# Designing a nanobody against an HNH nuclease domain-containing protein

Target, an HNH nuclease domain-containing protein: MKPIDRFNSKVKPKGSCLEWQASRFSSGYGQFFADGKNHRAHRWLYEHVNGKLSDGLVVRHTCDNPACVNIEHLEVGTQQDNINDKVLRGRQLRGENHGRALLTREDVERIRESNETHRELAKRFSVSEGCINNIKLRRTWK

Starting nanobody, numbered sequentially along the chain: EVQLVESGGGLVQAGGSLRLSCVASGITLSNKTMAWYRQPPGNERDWVATIQGSIPLYADSVKGRFTVSRDNAKNTLYLQMNSLEPEDTATYYCWDFANEIWGQGTLVTVSS

Co-folded model of the target and the binder:
Amino acid sequence: MKPIDRFNSKVKPKGSCLEWQASRFSSGYGQFFADGKNHRAHRWLYEHVNGKLSDGLVVRHTCDNPACVNIEHLEVGTQQDNINDKVLRGRQLRGENHGRALLTREDVERIRESNETHRELAKRFSVSEGCINNIKLRRTWK
Amino acid sequence: EVQLVESGGGLVQAGGSLRLSCVASGITLSNKTMAWYRQPPGNERDWVATIQGSIPLYADSVKGRFTVSRDNAKNTLYLQMNSLEPEDTATYYCWDFANEIWGQGTLVTVSS
């Protein structure tokens, strides 16, 4: 079965979105296995239709549904633009100025994927080094 | 001013085929995400098929029997329906994801 056929078997419409129905990363992005690795479903689909993107580029949602794979709701941006949007949205929506120790699932995923030291991560996410250690050892956020 | 007009419905015997058309005006269908839905008599509207760009996807109940396609030159979305069953009897609608509009519908009746 071609990868695109497998991909489409996991998609259903939801309002103006086409929503991923299978497993998701903790960030909410759809998770699609192809070519021996897991991909973000929206990025995989975008590249399938439009061609491979440079490593510095990301595919962003315009609809605020991270599980959406409707190509009309996807646009190309830089990693810095994507990071900036998440910081601003998180700050506005959750009032995170008070809760510098409040991590999101996306933050935890980034911490676990990072090769940065615990010290660097602690500074970046405004938490203790012990907090970072507990996340990496899966003592918290299982 | 965006309009979707479905046509091609009618009465057909079980096992038969029918091709529905959805002509758009006020928008260009090229590369847009579009869908077909159907509403059986006395029932809720059900999703049938979606096309995004050239990539189709189908509800399980119609896979292998129905084909969604588009002709960009005619600004028209198609649904080719083969091996029709009485359970396919419904009013068929096309749907534009971006503008969130329905067409007026075309009735398909499949007799046993």

All structures and outcomes here are computed predictions, not laboratory measurements.

## CDR2 and the target's helices

Problem 1. The starting binder is the first template, the design to beat. Its CDR2 residue Pro56 makes a backbone hydrogen bond to target Asn8, and Leu57 rests on target Asn8 and Val11. If we mutate proline 56 to leucine and leucine 57 to isoleucine, does the binder hold on any differently?

Solution. Not really; the predicted hold is about the same, and the template stays. Both new residues keep the old contacts, and binder Glu100 adds a hydrogen bond to target Ser16 without evident benefit.

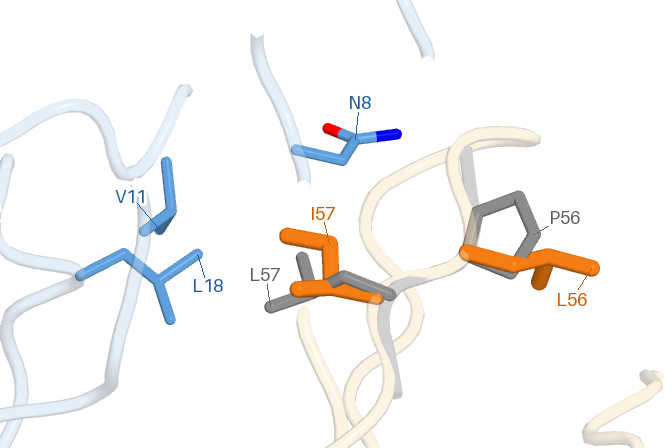
Proline 56 to leucine and leucine 57 to isoleucine near target Asn8, Val11 and Leu18, with old side chains gray, new ones orange and target residues blue. Here and below, any dashes link polar atoms that lie close in one sampled model; the text follows the consensus of the predictions, so the two can differ.

Problem 2. Binder Ile55 lies against target Ile4, while Ala98 in CDR3 grazes target Glu72. Describe how a design with isoleucine 55 to valine and alanine 98 to isoleucine compares with the template.

Solution. It is predicted to bind far more weakly and is dropped. Val55 still reaches Ile4, and Ile98 presses on Glu72. The binder loses its Lys32 salt bridge to Glu72 and its Phe97 contact with target Pro13. Crowding by Ile98 may be responsible, but neither mutation is tested alone.

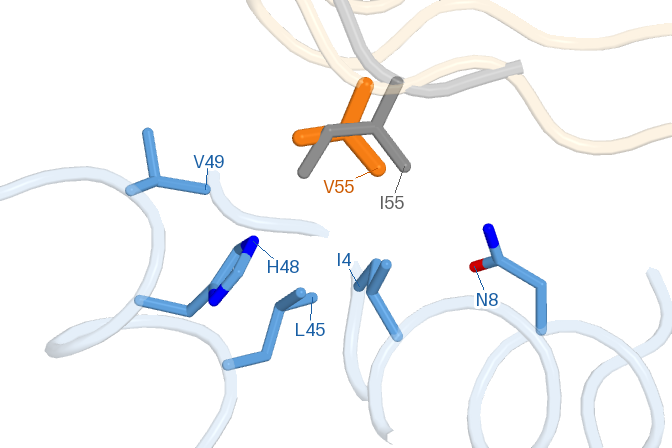
Isoleucine 55 to valine, with target Ile4, Asn8, Leu45, His48 and Val49.

Problem 3. Gly53 in CDR2 has no lasting contact with the target. Claim: mutating glycine 53 to valine leaves binding about equal. True or false?

Solution. False; predicted binding is better, and this becomes the template. Val53 meets Val49 on a target helix, probably burying nonpolar surface that glycine cannot cover.

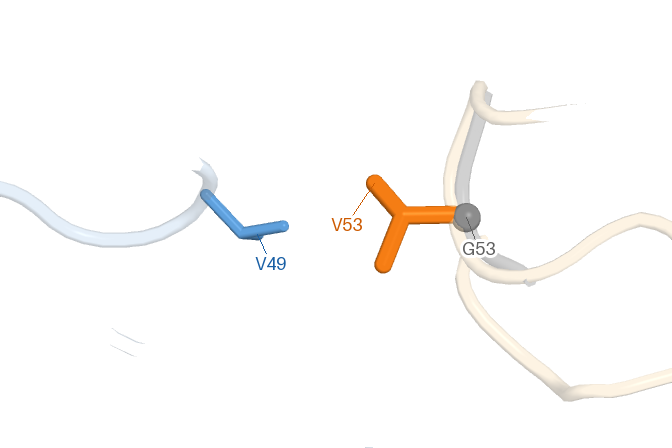
Glycine 53 to valine, beside target Val49.

Problem 4. With Val53 in place, binder Pro56 still bonds through its backbone to target Asn8, and Leu57 touches Asn8 and Val11. Would you order proline 56 to leucine with leucine 57 to isoleucine on this template: is binding better or worse?

Solution. Better, by prediction, and both mutations are carried forward. The contacts are unchanged and do not explain the gain. Since this pair was neutral with Gly53, its value appears to depend on the rest of the loop.

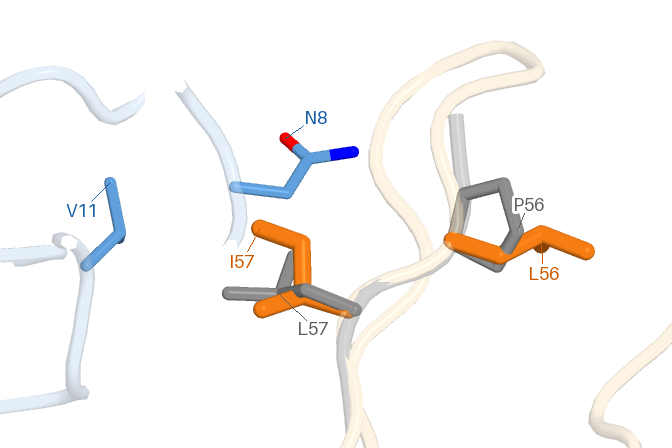
Proline 56 to leucine and leucine 57 to isoleucine, facing target Asn8 and Val11.

## Around target Pro13, Leu18 and Glu72

Problem 5. Binder Val53 touches target Val49, and Phe97 in CDR3 covers target Pro13, Ser16 and Leu18. Would valine 53 to alanine with phenylalanine 97 to isoleucine be expected to raise or lower binding?

Solution. Lower it sharply, most likely, so the template stays. No reliable bound arrangement emerges, leaving no new contacts to inspect. Both mutations shrink nonpolar side chains, and either could contribute.

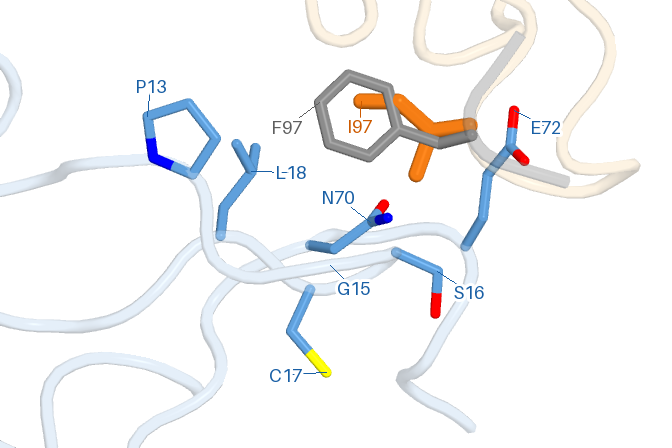
Phenylalanine 97 to isoleucine, with target residues including Pro13, Ser16 and Leu18.

Problem 6. Ser30 in CDR1 makes no steady contact, and Thr50 in CDR2 sits on target Leu18. How would serine 30 to arginine with threonine 50 to valine change the interaction?

Solution. It is predicted to strengthen it, giving a new template. Val50 touches target Pro13 as well as Leu18, the binder's framework Trp47 adds target Lys12, and Phe97 adds target Cys17. Trading a hydroxyl for a methyl plausibly suits this nonpolar patch. Arg30 finds no steady partner, but its contribution cannot be separated.

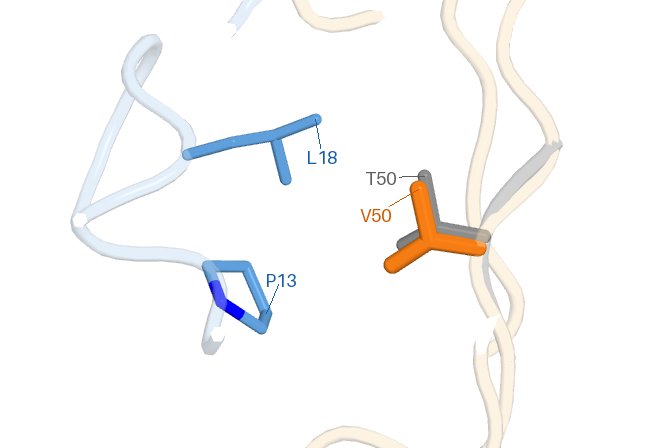
Threonine 50 to valine, beside target Pro13 and Leu18.

Problem 7. Lys32 in CDR1 forms a salt bridge with target Glu72. If we swap lysine 32 to tyrosine, does the binder's hold change?

Solution. Yes, the modelled hold weakens, and the mutation is dropped. Tyr32 only brushes Glu72, and binder Thr33 stops packing against that residue. Losing a positive charge beside the carboxylate is a likely cause.

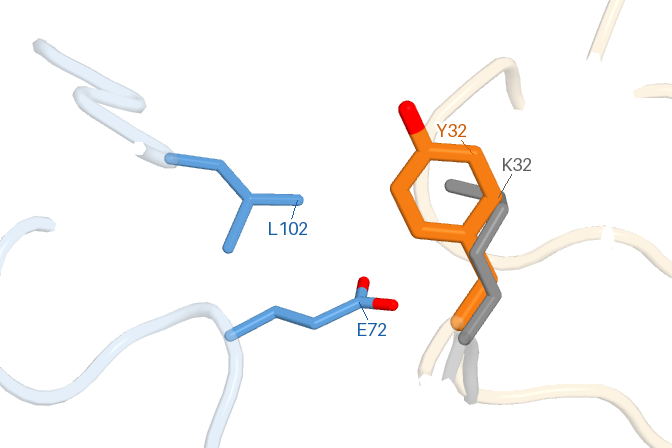
Lysine 32 to tyrosine near target Glu72 and Leu102, with the old binder overlaid on the new pose.

Problem 8. Binder Leu56 has a backbone hydrogen bond to target Asn8, and Phe97 spans target Pro13, Ser16, Cys17 and Leu18. Describe binding after leucine 56 to phenylalanine and phenylalanine 97 to tyrosine.

Solution. It is predicted to be much weaker, and the template stands. Phe56 hardly reaches Asn8, and Tyr97 keeps only Ser16 and Leu18. Binder Ile55 gains target Leu45, but Val50 leaves Pro13 and the Lys32 salt bridge breaks. The added hydroxyl may fit poorly, though Phe56 could equally be responsible.

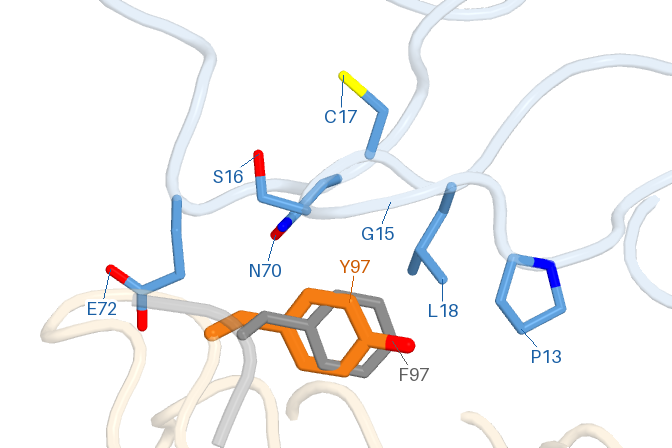
Phenylalanine 97 to tyrosine, with target residues including Pro13, Ser16, Cys17 and Leu18.

## The target's Val69 to Glu72 loop and its surroundings

Problem 9. Gln52 in CDR2 packs against target Leu18 and Ile71 and hydrogen bonds to the backbone of target Val69 and Ile71. Claim: glutamine 52 to leucine binds about as well as the template. True or false?

Solution. False; it binds worse in the prediction and is not kept. Leu52 retains the packing and adds target Leu45, but its side chain cannot hydrogen bond. Extra nonpolar contact apparently fails to compensate for leaving those backbone groups unpartnered.

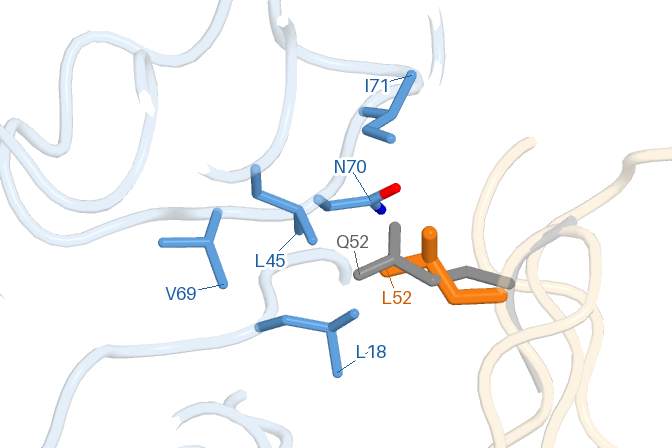
Glutamine 52 to leucine, among target Leu18, Leu45, Val69, Asn70 and Ile71.

Problem 10. Thr33 in CDR1 nestles against target Asn70 and Glu72, hydrogen bonding to Asn70 and, through the backbone, to Glu72. You are considering ordering threonine 33 to leucine. Is it better or worse than the template?

Solution. Worse; expected binding drops, so Thr33 stays. Leu33 touches target Leu18 and Asn70 and keeps the backbone bond, but loses the hydrogen bond to Asn70. The binder shifts: Val50 and Gln52 leave Leu18, and Gln52 bonds to Asn70. Leucine probably brings too much bulk while lacking a useful hydroxyl.

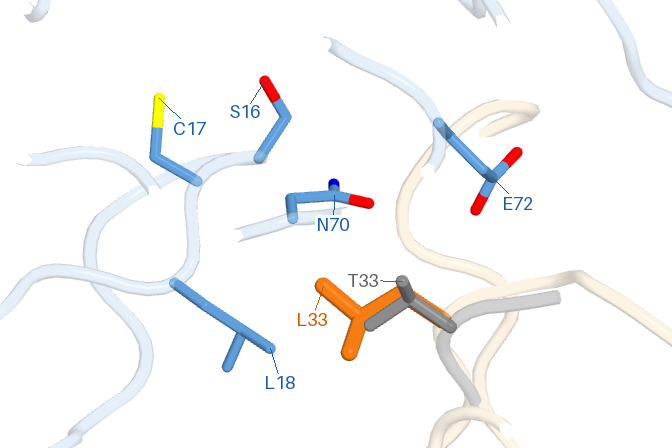
Threonine 33 to leucine near target Leu18, Asn70 and Glu72, with the old binder overlaid on the new pose.

Problem 11. Binder Leu56 bonds through its backbone to target Asn8, and Phe97 covers target Pro13 and Ser16 through Leu18. Should leucine 56 to phenylalanine with phenylalanine 97 to glutamate raise or lower binding?

Solution. The prediction is a steep fall, and both are discarded. Phe56 again only skims Asn8. Glu97 touches Ser16 and hydrogen bonds to target His73, but sits near the negative target Glu72. The binder moves and loses its Lys32 salt bridge. Repulsion and lost ring packing are plausible causes, alongside any cost of Phe56.

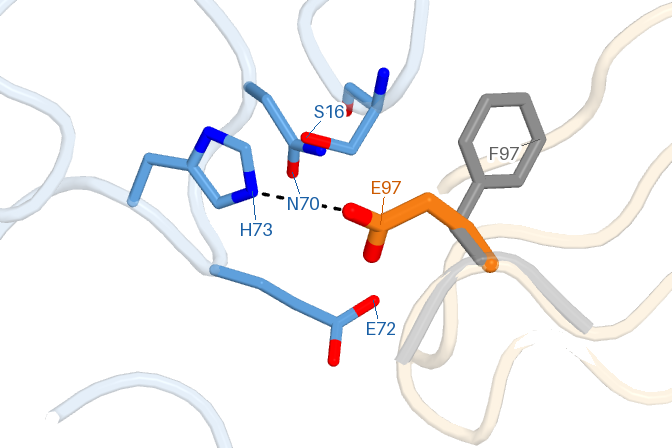
Phenylalanine 97 to glutamate near target Ser16, Asn70, Glu72 and His73, with the old binder overlaid on the new pose.

Problem 12. Binder Gln52 touches target Leu18 and Ile71 and bonds to the Val69 and Ile71 backbone, while Trp95 in CDR3 grazes target Gly15. How would glutamine 52 to tryptophan with tryptophan 95 to glutamine change the interaction?

Solution. It would weaken it greatly, by prediction, leaving the template in place. Trp52 touches only Ile71, and Gln95 has no steady partner. The binder repositions, Thr33 loses its packing, and Asp96 approaches the like-charged target Glu72. Losing glutamine's hydrogen bonds may matter, as with Leu52, but Gln95 could contribute.

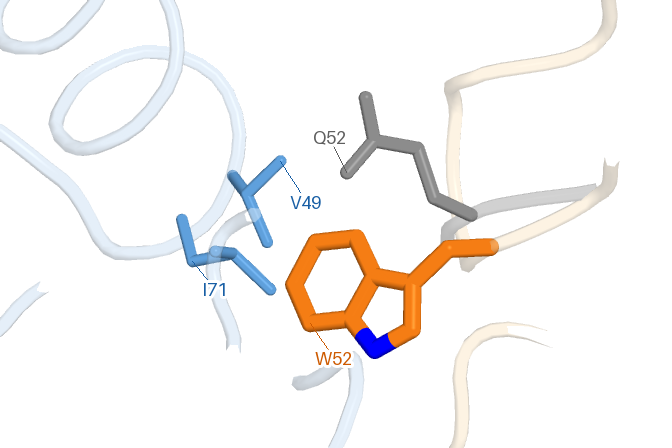
Glutamine 52 to tryptophan near target Val49 and Ile71, with the old binder overlaid on the new pose.

Problem 13. The template has Leu56 backbone-bonded to target Asn8 and Phe97 lying across target Pro13, Ser16, Cys17 and Leu18. Does its hold differ with leucine 56 to serine and phenylalanine 97 to glutamine?

Solution. Yes, the computed hold is far weaker, and neither is kept. Ser56 preserves the backbone bond, while Gln97 trades the ring's packing for a hydrogen bond to the backbone of target Gly15. The Lys32 salt bridge goes, and binder Glu100 leaves Ser16. Every design replacing Phe97 fares badly, which suggests it matters, although each carries a second mutation.

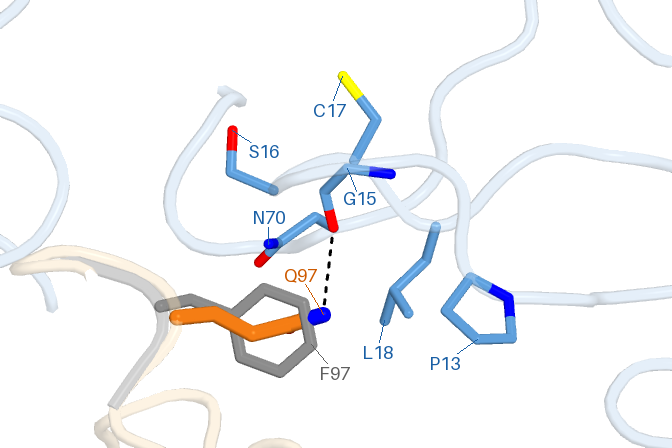
Phenylalanine 97 to glutamine near target Pro13, Gly15, Ser16 and Leu18, with the old binder overlaid on the new pose.

## The helical face and the Glu72 side

Problem 14. Binder Ile55 contacts target Ile4, and Ile57 contacts target Asn8 and Val11. Describe how isoleucine 55 to phenylalanine with isoleucine 57 to leucine compares with the template.

Solution. Predicted binding is weaker, so the template remains. Leu57 keeps the same partners, and Phe55 spreads over target Ile4, Leu45, His48 and Val49, while binder Val53 loses Val49. The ring may displace its neighbor, though the change at 57 could also count. More contacts need not mean a better design.

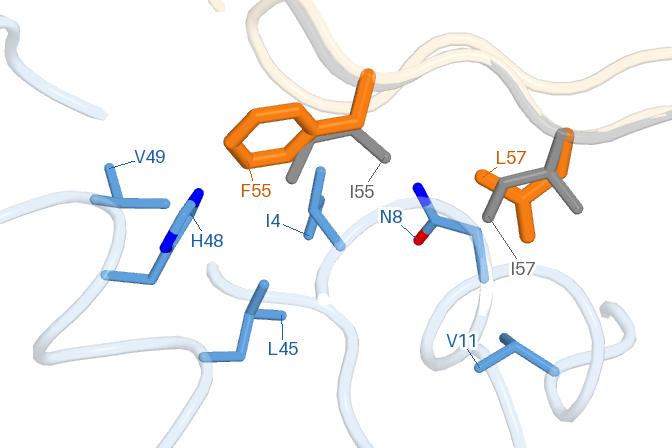
Isoleucine 55 to phenylalanine and isoleucine 57 to leucine near target Ile4, Asn8, Val11 and Val49, with the old binder overlaid on the new pose.

Problem 15. Binder Thr33 packs against and hydrogen bonds with target Asn70 and Glu72. Claim: threonine 33 to alanine makes little difference to binding. True or false?

Solution. False; modelled binding is worse, and Thr33 is retained. Ala33 keeps only the backbone bond to Glu72. Binder Phe97 loses target Cys17, and Ile55 trades target Ile4 for Leu45. With smaller and larger nonpolar replacements both faring worse, threonine's size and hydroxyl seem well matched here.

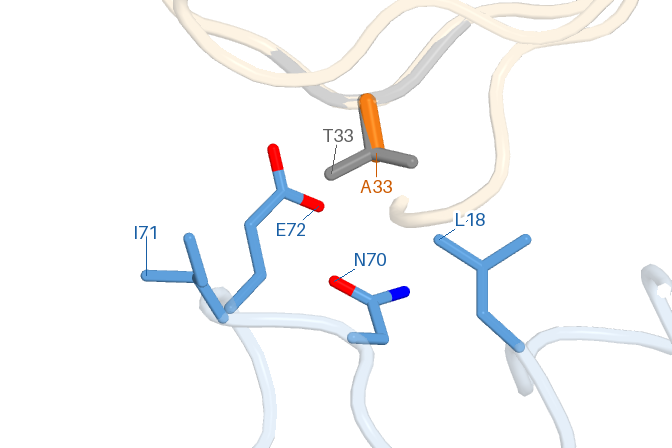
Threonine 33 to alanine, with target Leu18, Asn70, Ile71 and Glu72.

Problem 16. Binder Lys32 pairs with target Glu72 in a salt bridge. Before ordering lysine 32 to arginine, would you expect better or worse binding?

Solution. Neither; the prediction is about the same, and the template keeps Lys32. Arg32 makes only glancing contact with Glu72. Since arginine is tolerated and tyrosine is costly, a nearby positive charge may matter more than the exact salt bridge.

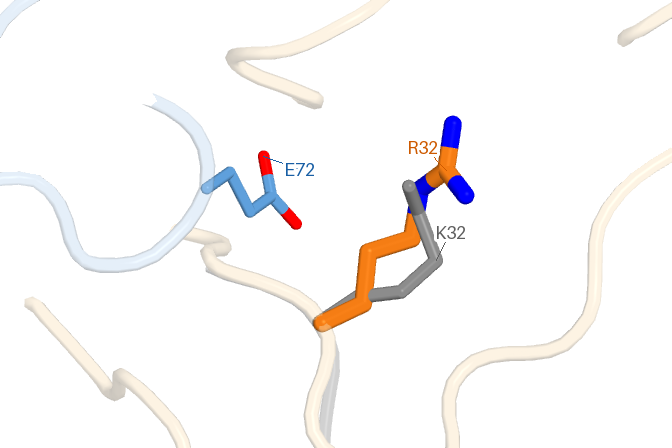
Lysine 32 to arginine, beside target Glu72.

Problem 17. Binder Val53 rests on target Val49. Would valine 53 to isoleucine be expected to raise or lower binding?

Solution. It would likely leave binding unchanged, so Val53 stays. Ile53 lies against target Ile71 and Ala101 instead, suggesting that a branched nonpolar side chain here can use either surface.

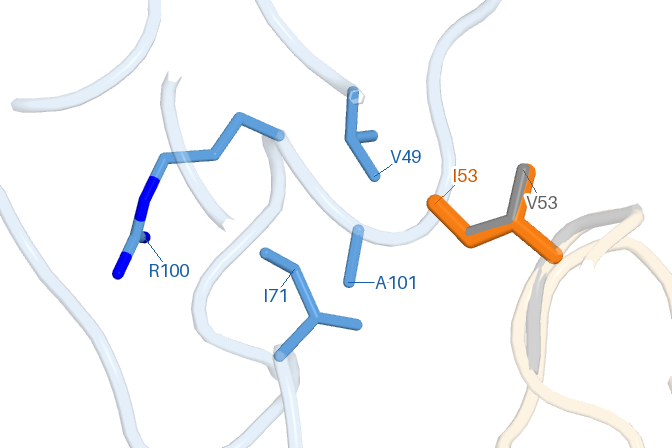
Valine 53 to isoleucine near target Val49, Ile71, Arg100 and Ala101, with the old binder overlaid on the new pose.

Problem 18. Binder Thr33 engages target Asn70 and Glu72, and Ile57 sits on target Asn8 and Val11. How would threonine 33 to aspartate with isoleucine 57 to valine change the interaction?

Solution. It is predicted to weaken it severely, and both are dropped. No dependable complex emerges. Aspartate would put a negative charge beside Glu72, a plausible cause, but the shorter Val57 is not tested separately.

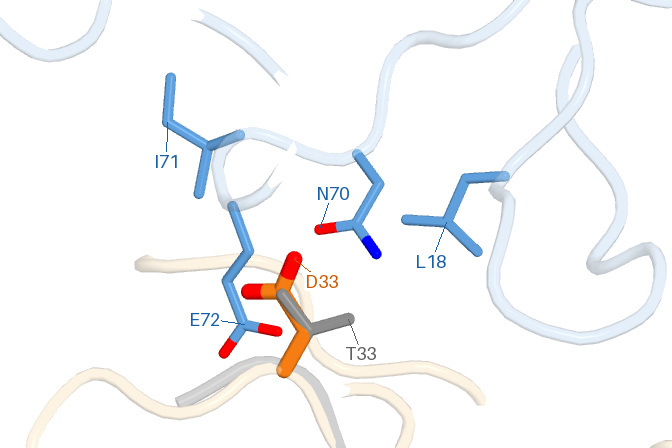
Threonine 33 to aspartate near target Leu18, Asn70, Ile71 and Glu72, with the variant overlaid on the earlier design's pose.

## What this target wants from a binder

The best design is the template from Problem 6, with a confidently modelled interface and far better predicted binding than the start. It carries serine 30 to arginine, threonine 50 to valine, glycine 53 to valine, proline 56 to leucine and leucine 57 to isoleucine.

Final sequence: EVQLVESGGGLVQAGGSLRLSCVASGITLRNKTMAWYRQPPGNERDWVAVIQVSILIYADSVKGRFTVSRDNAKNTLYLQMNSLEPEDTATYYCWDFANEIWGQGTLVTVSS

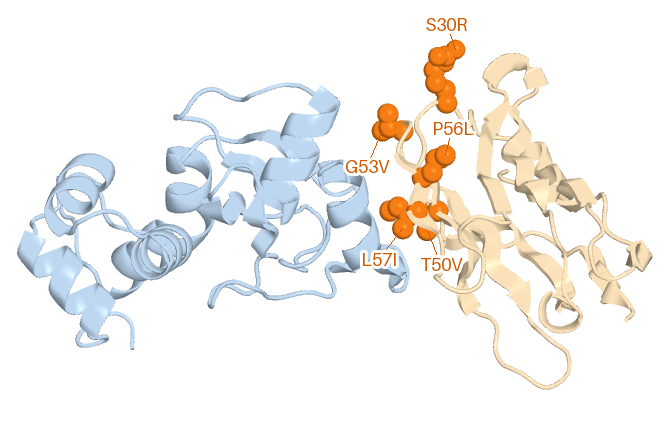
The final complex, with the target pale blue, the binder pale orange and side chains that differ from the start as orange spheres.

The predictions favor nonpolar cover around target Pro13 and Leu18, supplied by binder Trp47, Val50 and Phe97, with Glu100 bonding to target Ser16 alongside. Toward the target's helices they favor aliphatic CDR2 side chains: valine or isoleucine at 53, Ile55 on target Ile4, and Leu56 and Ile57 by target Asn8 and Val11.

At the target's Val69 to Glu72 loop, they favor polar partners: binder Gln52 for the backbone, Thr33 for Asn70, and lysine or arginine at 32 near Glu72. They disfavor trading these for nonpolar or aromatic residues. On less certain evidence from paired mutations, they also argue against replacing Phe97, placing rings at 55 or 56, and bringing extra bulk or negative charge close to target Glu72.